# Side-chain swaps in a minibinder against RNA 2',3'-cyclic phosphodiesterase

A tyrosine on a surface loop marks the site addressed here on RNA 2',3'-cyclic phosphodiesterase from Methanobacteriaceae. The site also presents phenylalanine and proline rings and several positively charged arginines and lysines.

Target sequence: MRAFLAVDVDSTLNYEIQKVQKELKKTAAPLKMVEPENLHFTFKFFGEISPTQTENIIQITQDKLEKYKSFPLNIKGTGVFPSMGYMRVIWLGVEEPEQFSQLQRDLDQEFVKMGFKKERSYIPHLTIARVKGPRNKEILAETVQKLESIEIGQMTLEKIVLKKSELTPVGPIYTDIQQFFI

Starting binder, 94 residues: MKHMEEFRKAMEKFIRENPVGAEEYMRRFEEAFKKLEEVVREGGPGSEEYKRRLDEAIFKLFEVLHDHYEESQAPEDEYMKVERLLDRLRKSLQ

A model of the two together, with the target as the first chain:
């Protein structure tokens, strides 16, 4: 099964995130908005994993998290991947991301020992929209830049989830496989 | 022109060297690149219609490049080299 490790966004932030998505919609750029139930930060993408790999991922994650306590995430700022010239993904950032980044790095070191590729970055990002074409790209870029210091709010990182990802004609469907509480 | 062939070679190399999904991404690339070739062959630089067609064709190539980069977990520096070549190609065709 295709799987990834993630932190779901606290639903109390949905309204503020939707306000940003509405500003993006005003550009009339061709966008696919991320639905509230799919808002998340990704720790690790595993790709296709076996039942044995799944059991090992669960055990390693549980063991590593025993040493952590919950901590706040302050969601603030905008960014894009890969660049402002060719935006594919529009995301929200985290102010002072060091605790998130350290936890992600610590987990990834264990997953690399299992043979998974190392993650390219440990900077958290919350995807809120995907760009589907070049129409109005200049206005979209201007809007993203105007929002670069937007403050969304705070949540507590206290739960991590191993999710199954299934691709459908209408987009990905995520199913919780295992929850991990901090 | 030389920028098109330079980008084509770099893109094909990138897909082959990062083989997760490579057959599918090579097929998508070949389709998108053929569409760019059609825009260039039919001509009309400077017109609004040409600009729209060029933007759509370039976006499709960029989409294939970025989607493959994400799925294959390719090194960022390899991705950036090809992305820069695509951007140079776009500028040369405007």
């Amino acid at each position: 099964m295709r799987a990834f490790l993630a932190v779901d966004v606290d639903s109390t932030l949905n309204y503020e995130i939707q306000k940003v998505q509405k500003e993006l919609k005003k550009t009339a750029a061709p966008l696919k908005m991320v639905e509230p139930e799919n808002l998340h930060f990704t720790f690790k993408f595993f790709g296709e994993i076996s039942p044995t790999q799944t059991e090992n991922i669960i055990q390693i994650t549980q063991d590593k998290l025993e040493k952590y306590k919950s901590f706040p995430l302050n969601i603030k700022g905008t960014g894009v991947f890969p660049s402002m010239g060719y935006m594919r993904v529009i995301w929200l950032g985290v102010e002072e991301p060091e605790q998130f980044s350290q936890l992600q790095r610590d987990l990834d070191q264990e997953f690399v020992k299992m043979g998974f590729k190392k993650e390219r970055s440990y900077i958290p990002h919350l995807t809120i929209a995907r760009v589907k074409g070049p129409r109005n790209k200049e206005i979209l870029a201007e809007t993203v830049q105007k929002l670069e210091s937007i403050e969304i709010g705070q949540m507590t990182l206290e739960k991590i989830v191993l999710k199954k990802s299934e691709l459908t004609p209408v987009g990905p469907i995520y199913t919780d496989i295992q929850q991990f509480f901090i | 022109m030389k920028h098109m062939e330079e980008f084509r070679k770099a893109m094909e190399k990138f897909i082959r060297e990062n083989p997760v999904g490579a057959e599918e991404y090579m097929r998508r690339f070949e389709e998108a690149f053929k569409k760019l070739e059609e825009v260039v062959r039919e001509g009309g630089p400077g017109s609004e219609e040409y600009k729209r067609r060029l933007d759509e064709a370039i976006f499709k190539l960029f989409e294939v490049l970025h989607d493959h980069y994400e799925e294959s977990q390719a090194p960022e520096d390899e991705y950036m080299k090809v992305e820069r070549l695509l951007d140079r190609l776009r500028k040369s065709l405007q």

The starting binder meets the target mainly through helix 3, with further contacts from the following loop and helix 4. Each mutant is compared with the parent sequence, meaning the best design up to that point. All structures and outcomes are computed rather than measured, and real binding may differ.

## 1. D87E

With D87E in place, the binder is predicted to bind the target better. Binder Asp87, in helix 4, has no stable partner, whereas glutamate hydrogen-bonds to target Tyr86. The extra methylene probably brings the carboxylate within reach of the tyrosine. The swap enters the parent sequence.

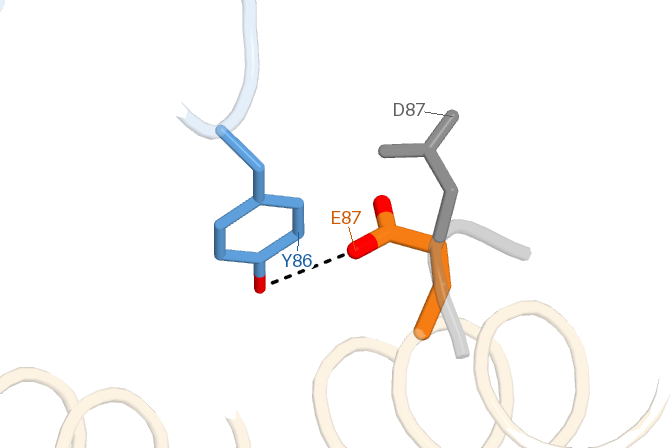
The D87E swap beside target Tyr86, with the old side chain in gray, the new one in orange and the target in blue. Only one of the repeated predictions is pictured each time, with dashes for its possible hydrogen bonds; only those that persist from model to model count as bonds in the text.

## 2. Y79F

After Y79F, the binder is expected to bind much as before. Tyr79 in binder helix 4 rests against target Pro82, while phenylalanine, which lacks the hydroxyl, makes no persistent contact. That contact appears to matter little in this background, and Tyr79 stays.

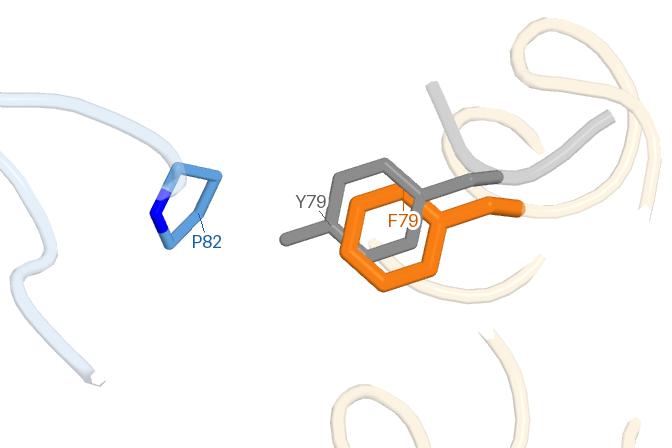
The Y79F swap beside target Pro82.

## 3. A74Y

Modelled with the target, the A74Y mutant is a far weaker binder. Ala74, in the binder loop after helix 3, makes a backbone hydrogen bond to target Arg120. The tyrosine mutant cannot be placed reliably, so its contacts are unknown, but the loop may lack room for a large ring. Alanine is retained.

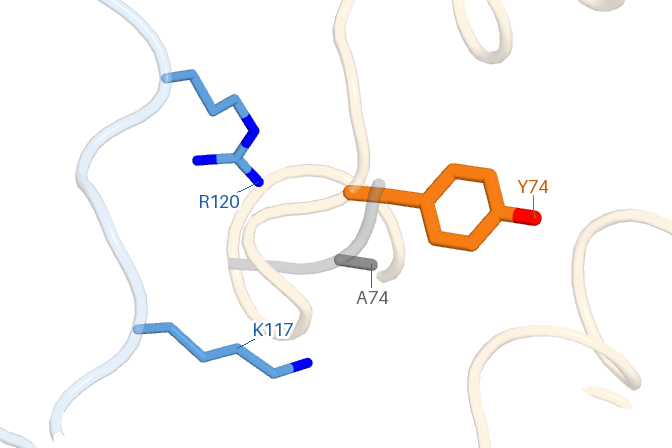
The A74Y swap with target Lys117 and Arg120.

## 4. E70F

With E70F, predicted binding weakens. In the parent sequence, Glu70 of helix 3 forms a salt bridge with target Arg130, whereas phenylalanine only grazes target Phe45 and Arg120. Such marginal packing probably cannot replace a charge pair on this basic surface. The swap is discarded.

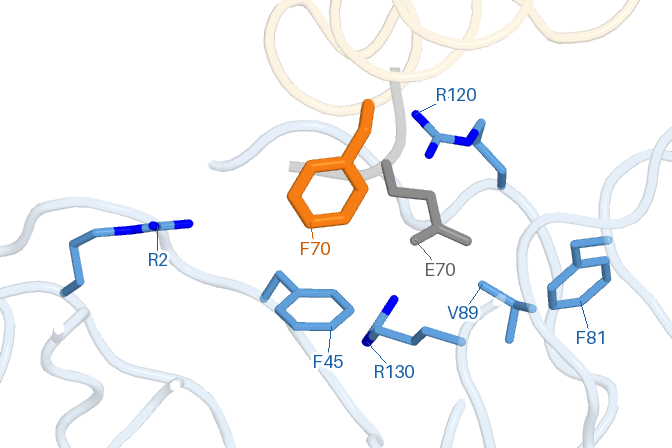
The E70F swap amid target residues including Phe45, Arg120 and Arg130.

## 5. E56I

According to the prediction, the E56I mutant binds less well than the parent sequence. Glu56 in binder helix 3 lies against target Pro134, which isoleucine scarcely reaches. The longer, more flexible glutamate may fit the proline better despite being less hydrophobic, and it stays.

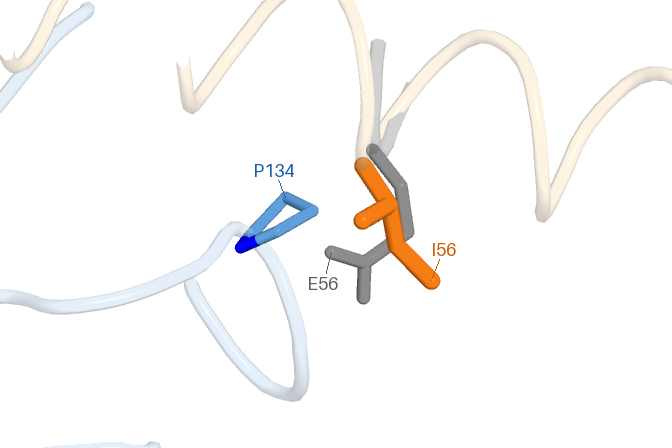
The E56I swap beside target Pro134.

## 6. E83F

E83F appears to help binding in the model. Glu83 in binder helix 4 only brushes target Pro82 and Tyr86. Phenylalanine packs against that tyrosine, and binder Phe62 gains contact with target Met87. An aromatic ring plausibly suits this ring-lined patch better than a carboxylate does. E83F joins D87E in the parent sequence.

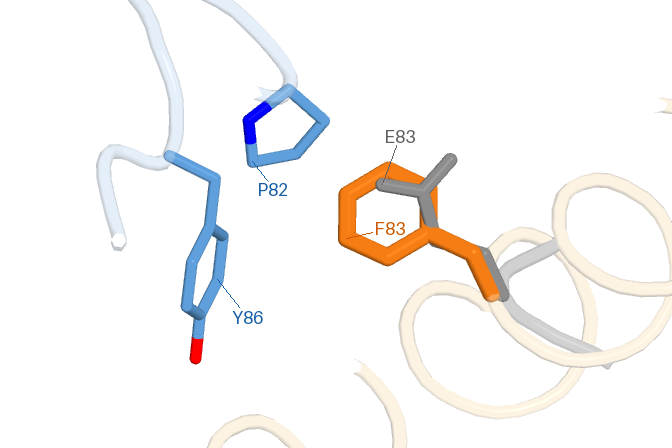
The E83F swap with target Pro82 and Tyr86.

## 7. Y79F

With Y79F placed in the updated parent sequence, the binder is predicted to bind about equally well. Here binder Tyr79 hardly meets target Pro82, while phenylalanine settles against it, and binder Ser72 gains a backbone hydrogen bond to target Lys117. The added contacts bring no evident benefit, so Tyr79 again remains.

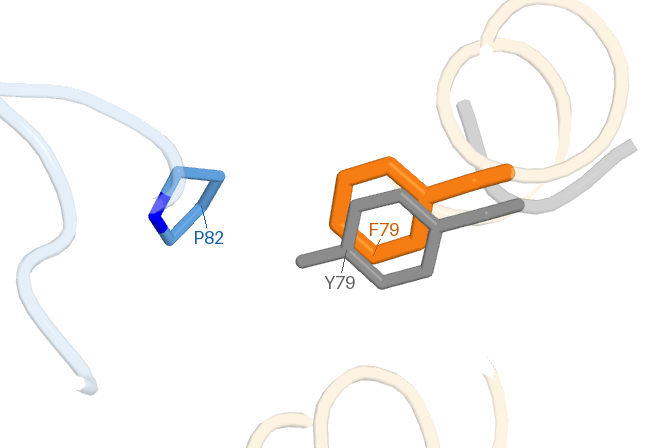
The Y79F swap next to target Pro82.

## 8. F83Y

After F83Y, the binder is expected to bind more loosely. Like Phe83, binder Tyr83 packs against target Tyr86, and it adds packing with target Pro82 and a hydrogen bond to target Ser83. Binder Gln73 also gains contact with target Phe45. These gains do not explain the decline, although partly burying a hydroxyl may cost more than its hydrogen bond returns. Phe83 is kept.

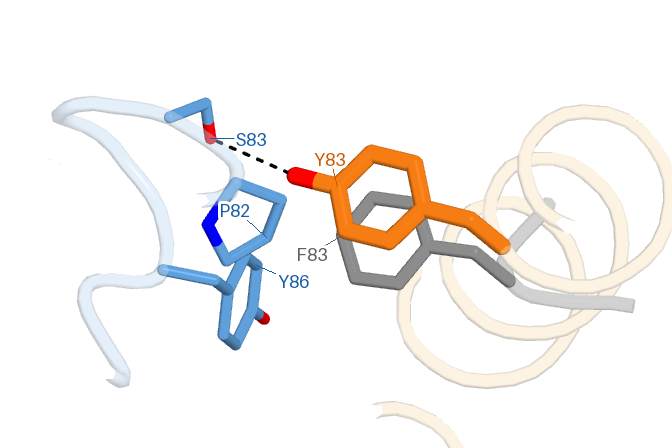
The F83Y swap with target Pro82, Ser83 and Tyr86.

## 9. Q73V

In the modelled complex, the Q73V mutant seems no different as a binder. Gln73 in the binder loop skims target Lys117, Glu119 and Arg120. Valine sits more closely against them, and binder Asn18 gains a hydrogen bond to target Lys117. Nonpolar packing may offer little among these charged residues, and the swap is not adopted.

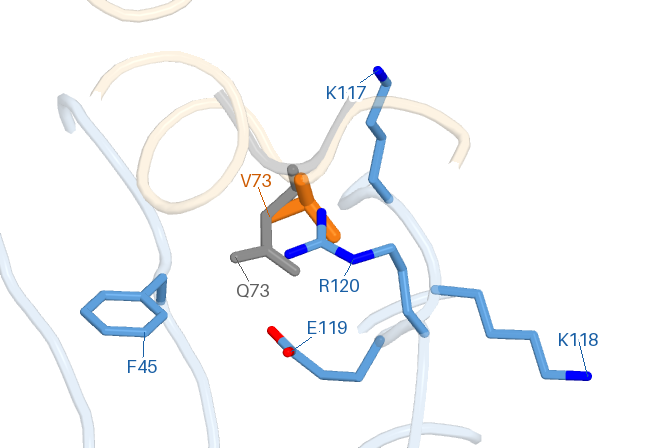
The Q73V swap amid target residues including Lys117, Glu119 and Arg120.

## 10. I58L

With I58L, predicted binding holds steady. Both isomers at this helix 3 position make only glancing contact with target Tyr86. Elsewhere, binder Tyr69, Ser72 and Gln73 gain contacts, while binder Glu71 loses a salt bridge to target Arg2. Similar size and hydrophobicity probably make the isomers interchangeable here. Ile58 stays.

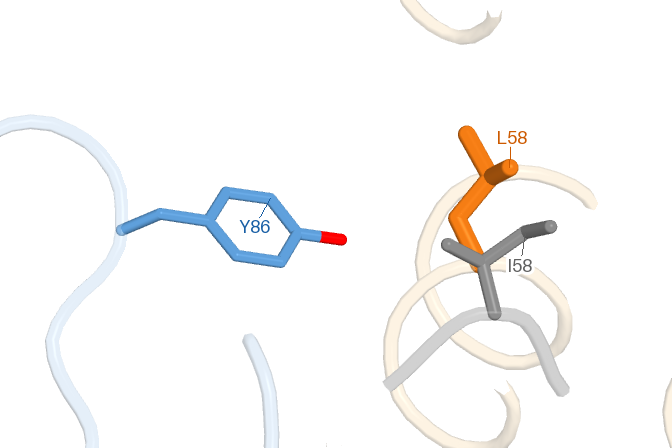
The I58L swap beside target Tyr86.

## 11. I58F

The prediction has the I58F mutant binding far worse than the parent sequence. Phenylalanine loses the light touch of binder Ile58 on target Tyr86, and binder Phe62, one helical turn away, loses its packing against target Pro82, Met87 and Arg88. New contacts from binder Asp55, Glu63 and Gln73 evidently do not compensate. Since leucine is tolerated, the bulkier ring may be disturbing its neighbors. The swap is rejected.

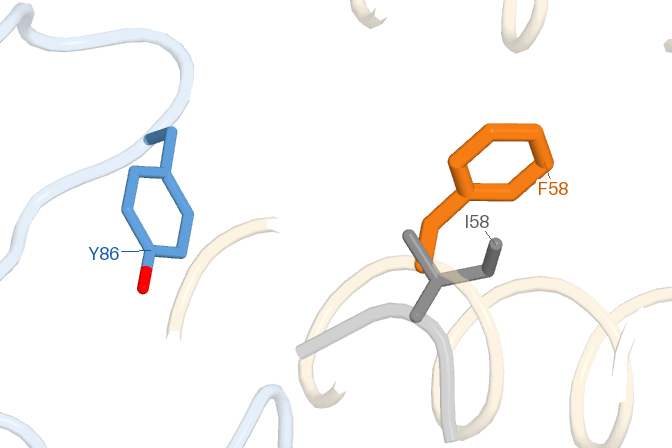
The I58F swap next to target Tyr86.

## 12. F62L

F62L seems to strengthen computed binding. Phe62 in binder helix 3 contacts target Pro82, Tyr86, Met87 and Arg88, of which leucine keeps only Tyr86 and Arg88. Binder Phe59 now reaches target Arg88, and binder Tyr69 and Ser72 gain contacts, although binder Glu63 loses its salt bridges to target Arg88 and Lys132. The smaller side chain may let the helix seat better overall. F62L is carried forward.

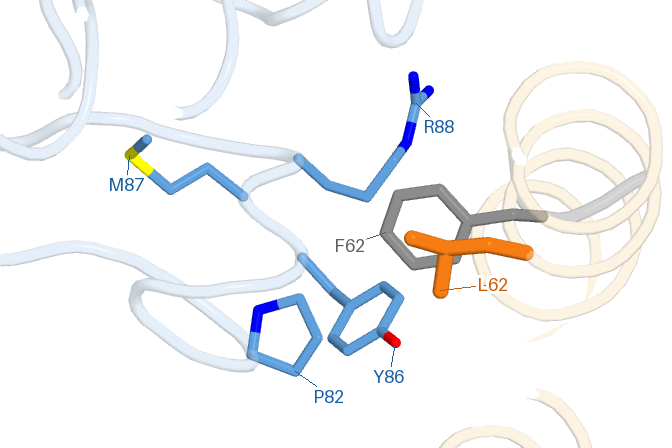
The F62L swap with target Pro82, Tyr86, Met87 and Arg88.

## 13. F59E

With F59E in place, the binder is predicted to bind far worse. Phe59 in binder helix 3 lies across target Arg88 and the stretch from Val131 to Pro134, whereas glutamate keeps only Pro134. Binder Asp55 and Glu56 also leave that proline, and binder Asp67 loses its salt bridge to target Arg88. Although binder Asp77 and Arg90 gain contacts, exchanging a broad nonpolar ring for a charge probably removes an anchor. Phe59 is retained.

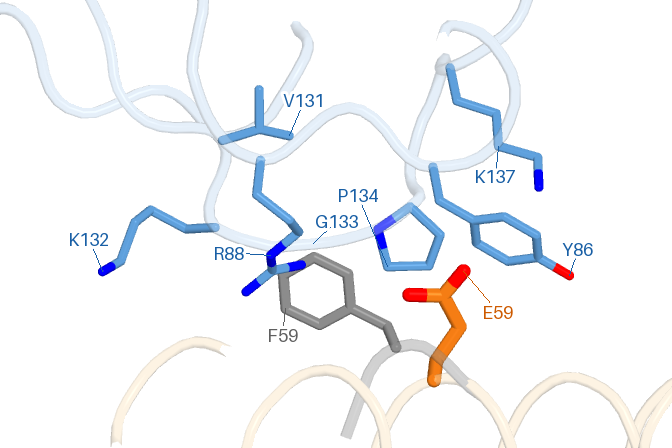
The F59E swap amid target residues including Arg88, Val131, Lys132, Gly133 and Pro134.

## 14. L62M

After L62M, looser binding is expected. Methionine keeps the contacts of binder Leu62 with target Tyr86 and Arg88 and extends to target Pro82, as phenylalanine does. Binder Arg90 also comes near target Lys137, a potentially repulsive pairing. Taken together, the variants at position 62 suggest that a compact fit matters more than reach. Leucine stays.

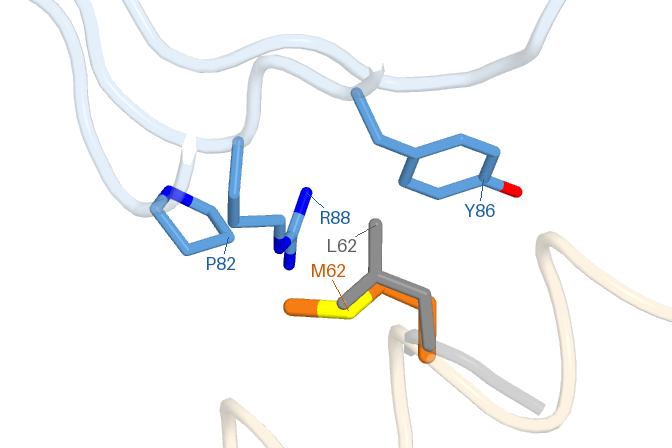
The L62M swap with target Pro82, Tyr86 and Arg88.

## 15. E76K

Modelled with the target, the E76K mutant binds about as well as the parent sequence. Glutamate and lysine at this helix 4 position both lean on target Phe81, although binder Tyr69 loses a hydrogen bond to target Arg120 in the mutant. The packing probably relies on the methylenes that the two side chains share. The swap is not kept.

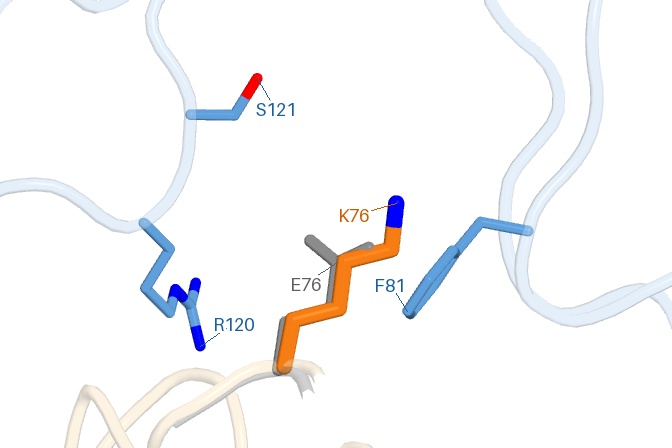
The E76K swap with target Phe81, Arg120 and Ser121.

## 16. E76Q/Y79F

With E76Q/Y79F, predicted binding improves. Both helix 4 positions keep their partners, residue 76 against target Phe81 and residue 79 against target Phe81 and Pro82. Target Arg88 gains packing from binder Glu63 and a hydrogen bond from binder His66, while binder Met80 loses contact with target Pro82.

A less polar, uncharged pair may suit these target rings. However, Y79F alone is neutral in earlier backgrounds and E76Q is not examined alone, so neither swap can be given the credit. Both are carried forward.

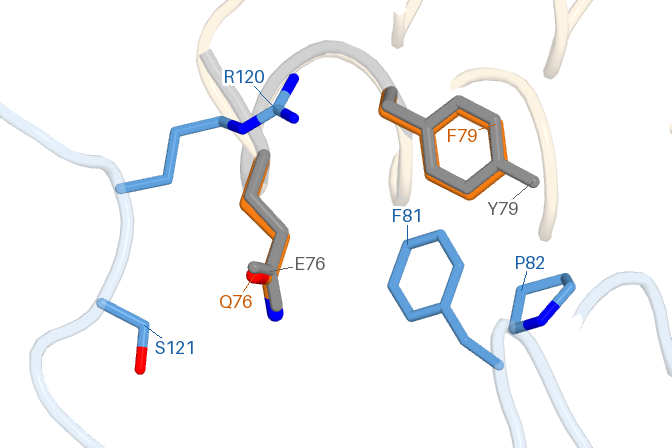
The E76Q/Y79F swaps with target Phe81, Pro82, Arg120 and Ser121.

## The resulting design

The best design of the series is mutant 16, which carries F62L/E76Q/Y79F/E83F/D87E relative to the start. It is predicted to bind far better than the starting binder, and its interface is modelled with confidence.

Final binder sequence: MKHMEEFRKAMEKFIRENPVGAEEYMRRFEEAFKKLEEVVREGGPGSEEYKRRLDEAIFKLLEVLHDHYEESQAPQDEFMKVFRLLERLRKSLQ

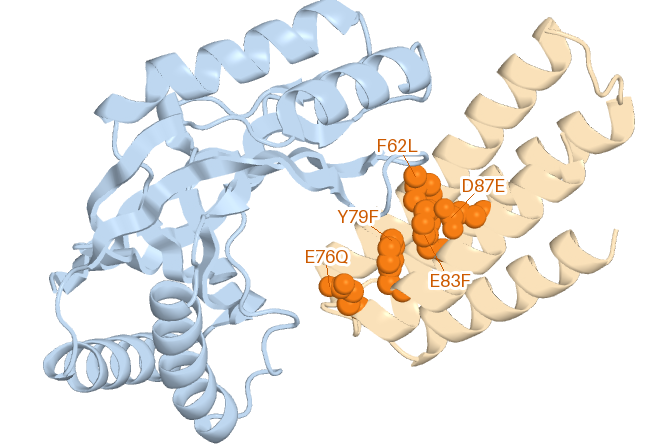
The whole final complex, with the target in pale blue, the binder in pale orange and the side chains that differ from the start as orange spheres.

## What the target asks of a binder

On binder helix 3, the predictions favor a broad nonpolar ring at position 59, where phenylalanine spans target Arg88 and Val131 to Pro134. They prefer a compact leucine at 62, against target Tyr86 and Arg88, and accept isoleucine or leucine at 58. Glutamate is favored at 56, against target Pro134, and at 70, paired with target Arg130. Binder His66 and Asp67 engage target Arg88, and binder Tyr69 engages target Arg120, although no mutant varies these positions.

On binder helix 4, the predictions favor phenylalanine at 83 and glutamate at 87, both against target Tyr86. The uncharged combination of binder Gln76 and Phe79 is preferred over the patch formed by target Phe81 and Pro82.

The largest predicted penalties come from a negative charge at binder position 59 and from aromatic bulk at 58 or 74. Isoleucine at 56, phenylalanine at 70, methionine or phenylalanine at 62 and tyrosine at 83 are also disfavored. Extra contacts alone are an unreliable guide, and the predictions instead favor side chains that match the size and polarity of the target surface they face.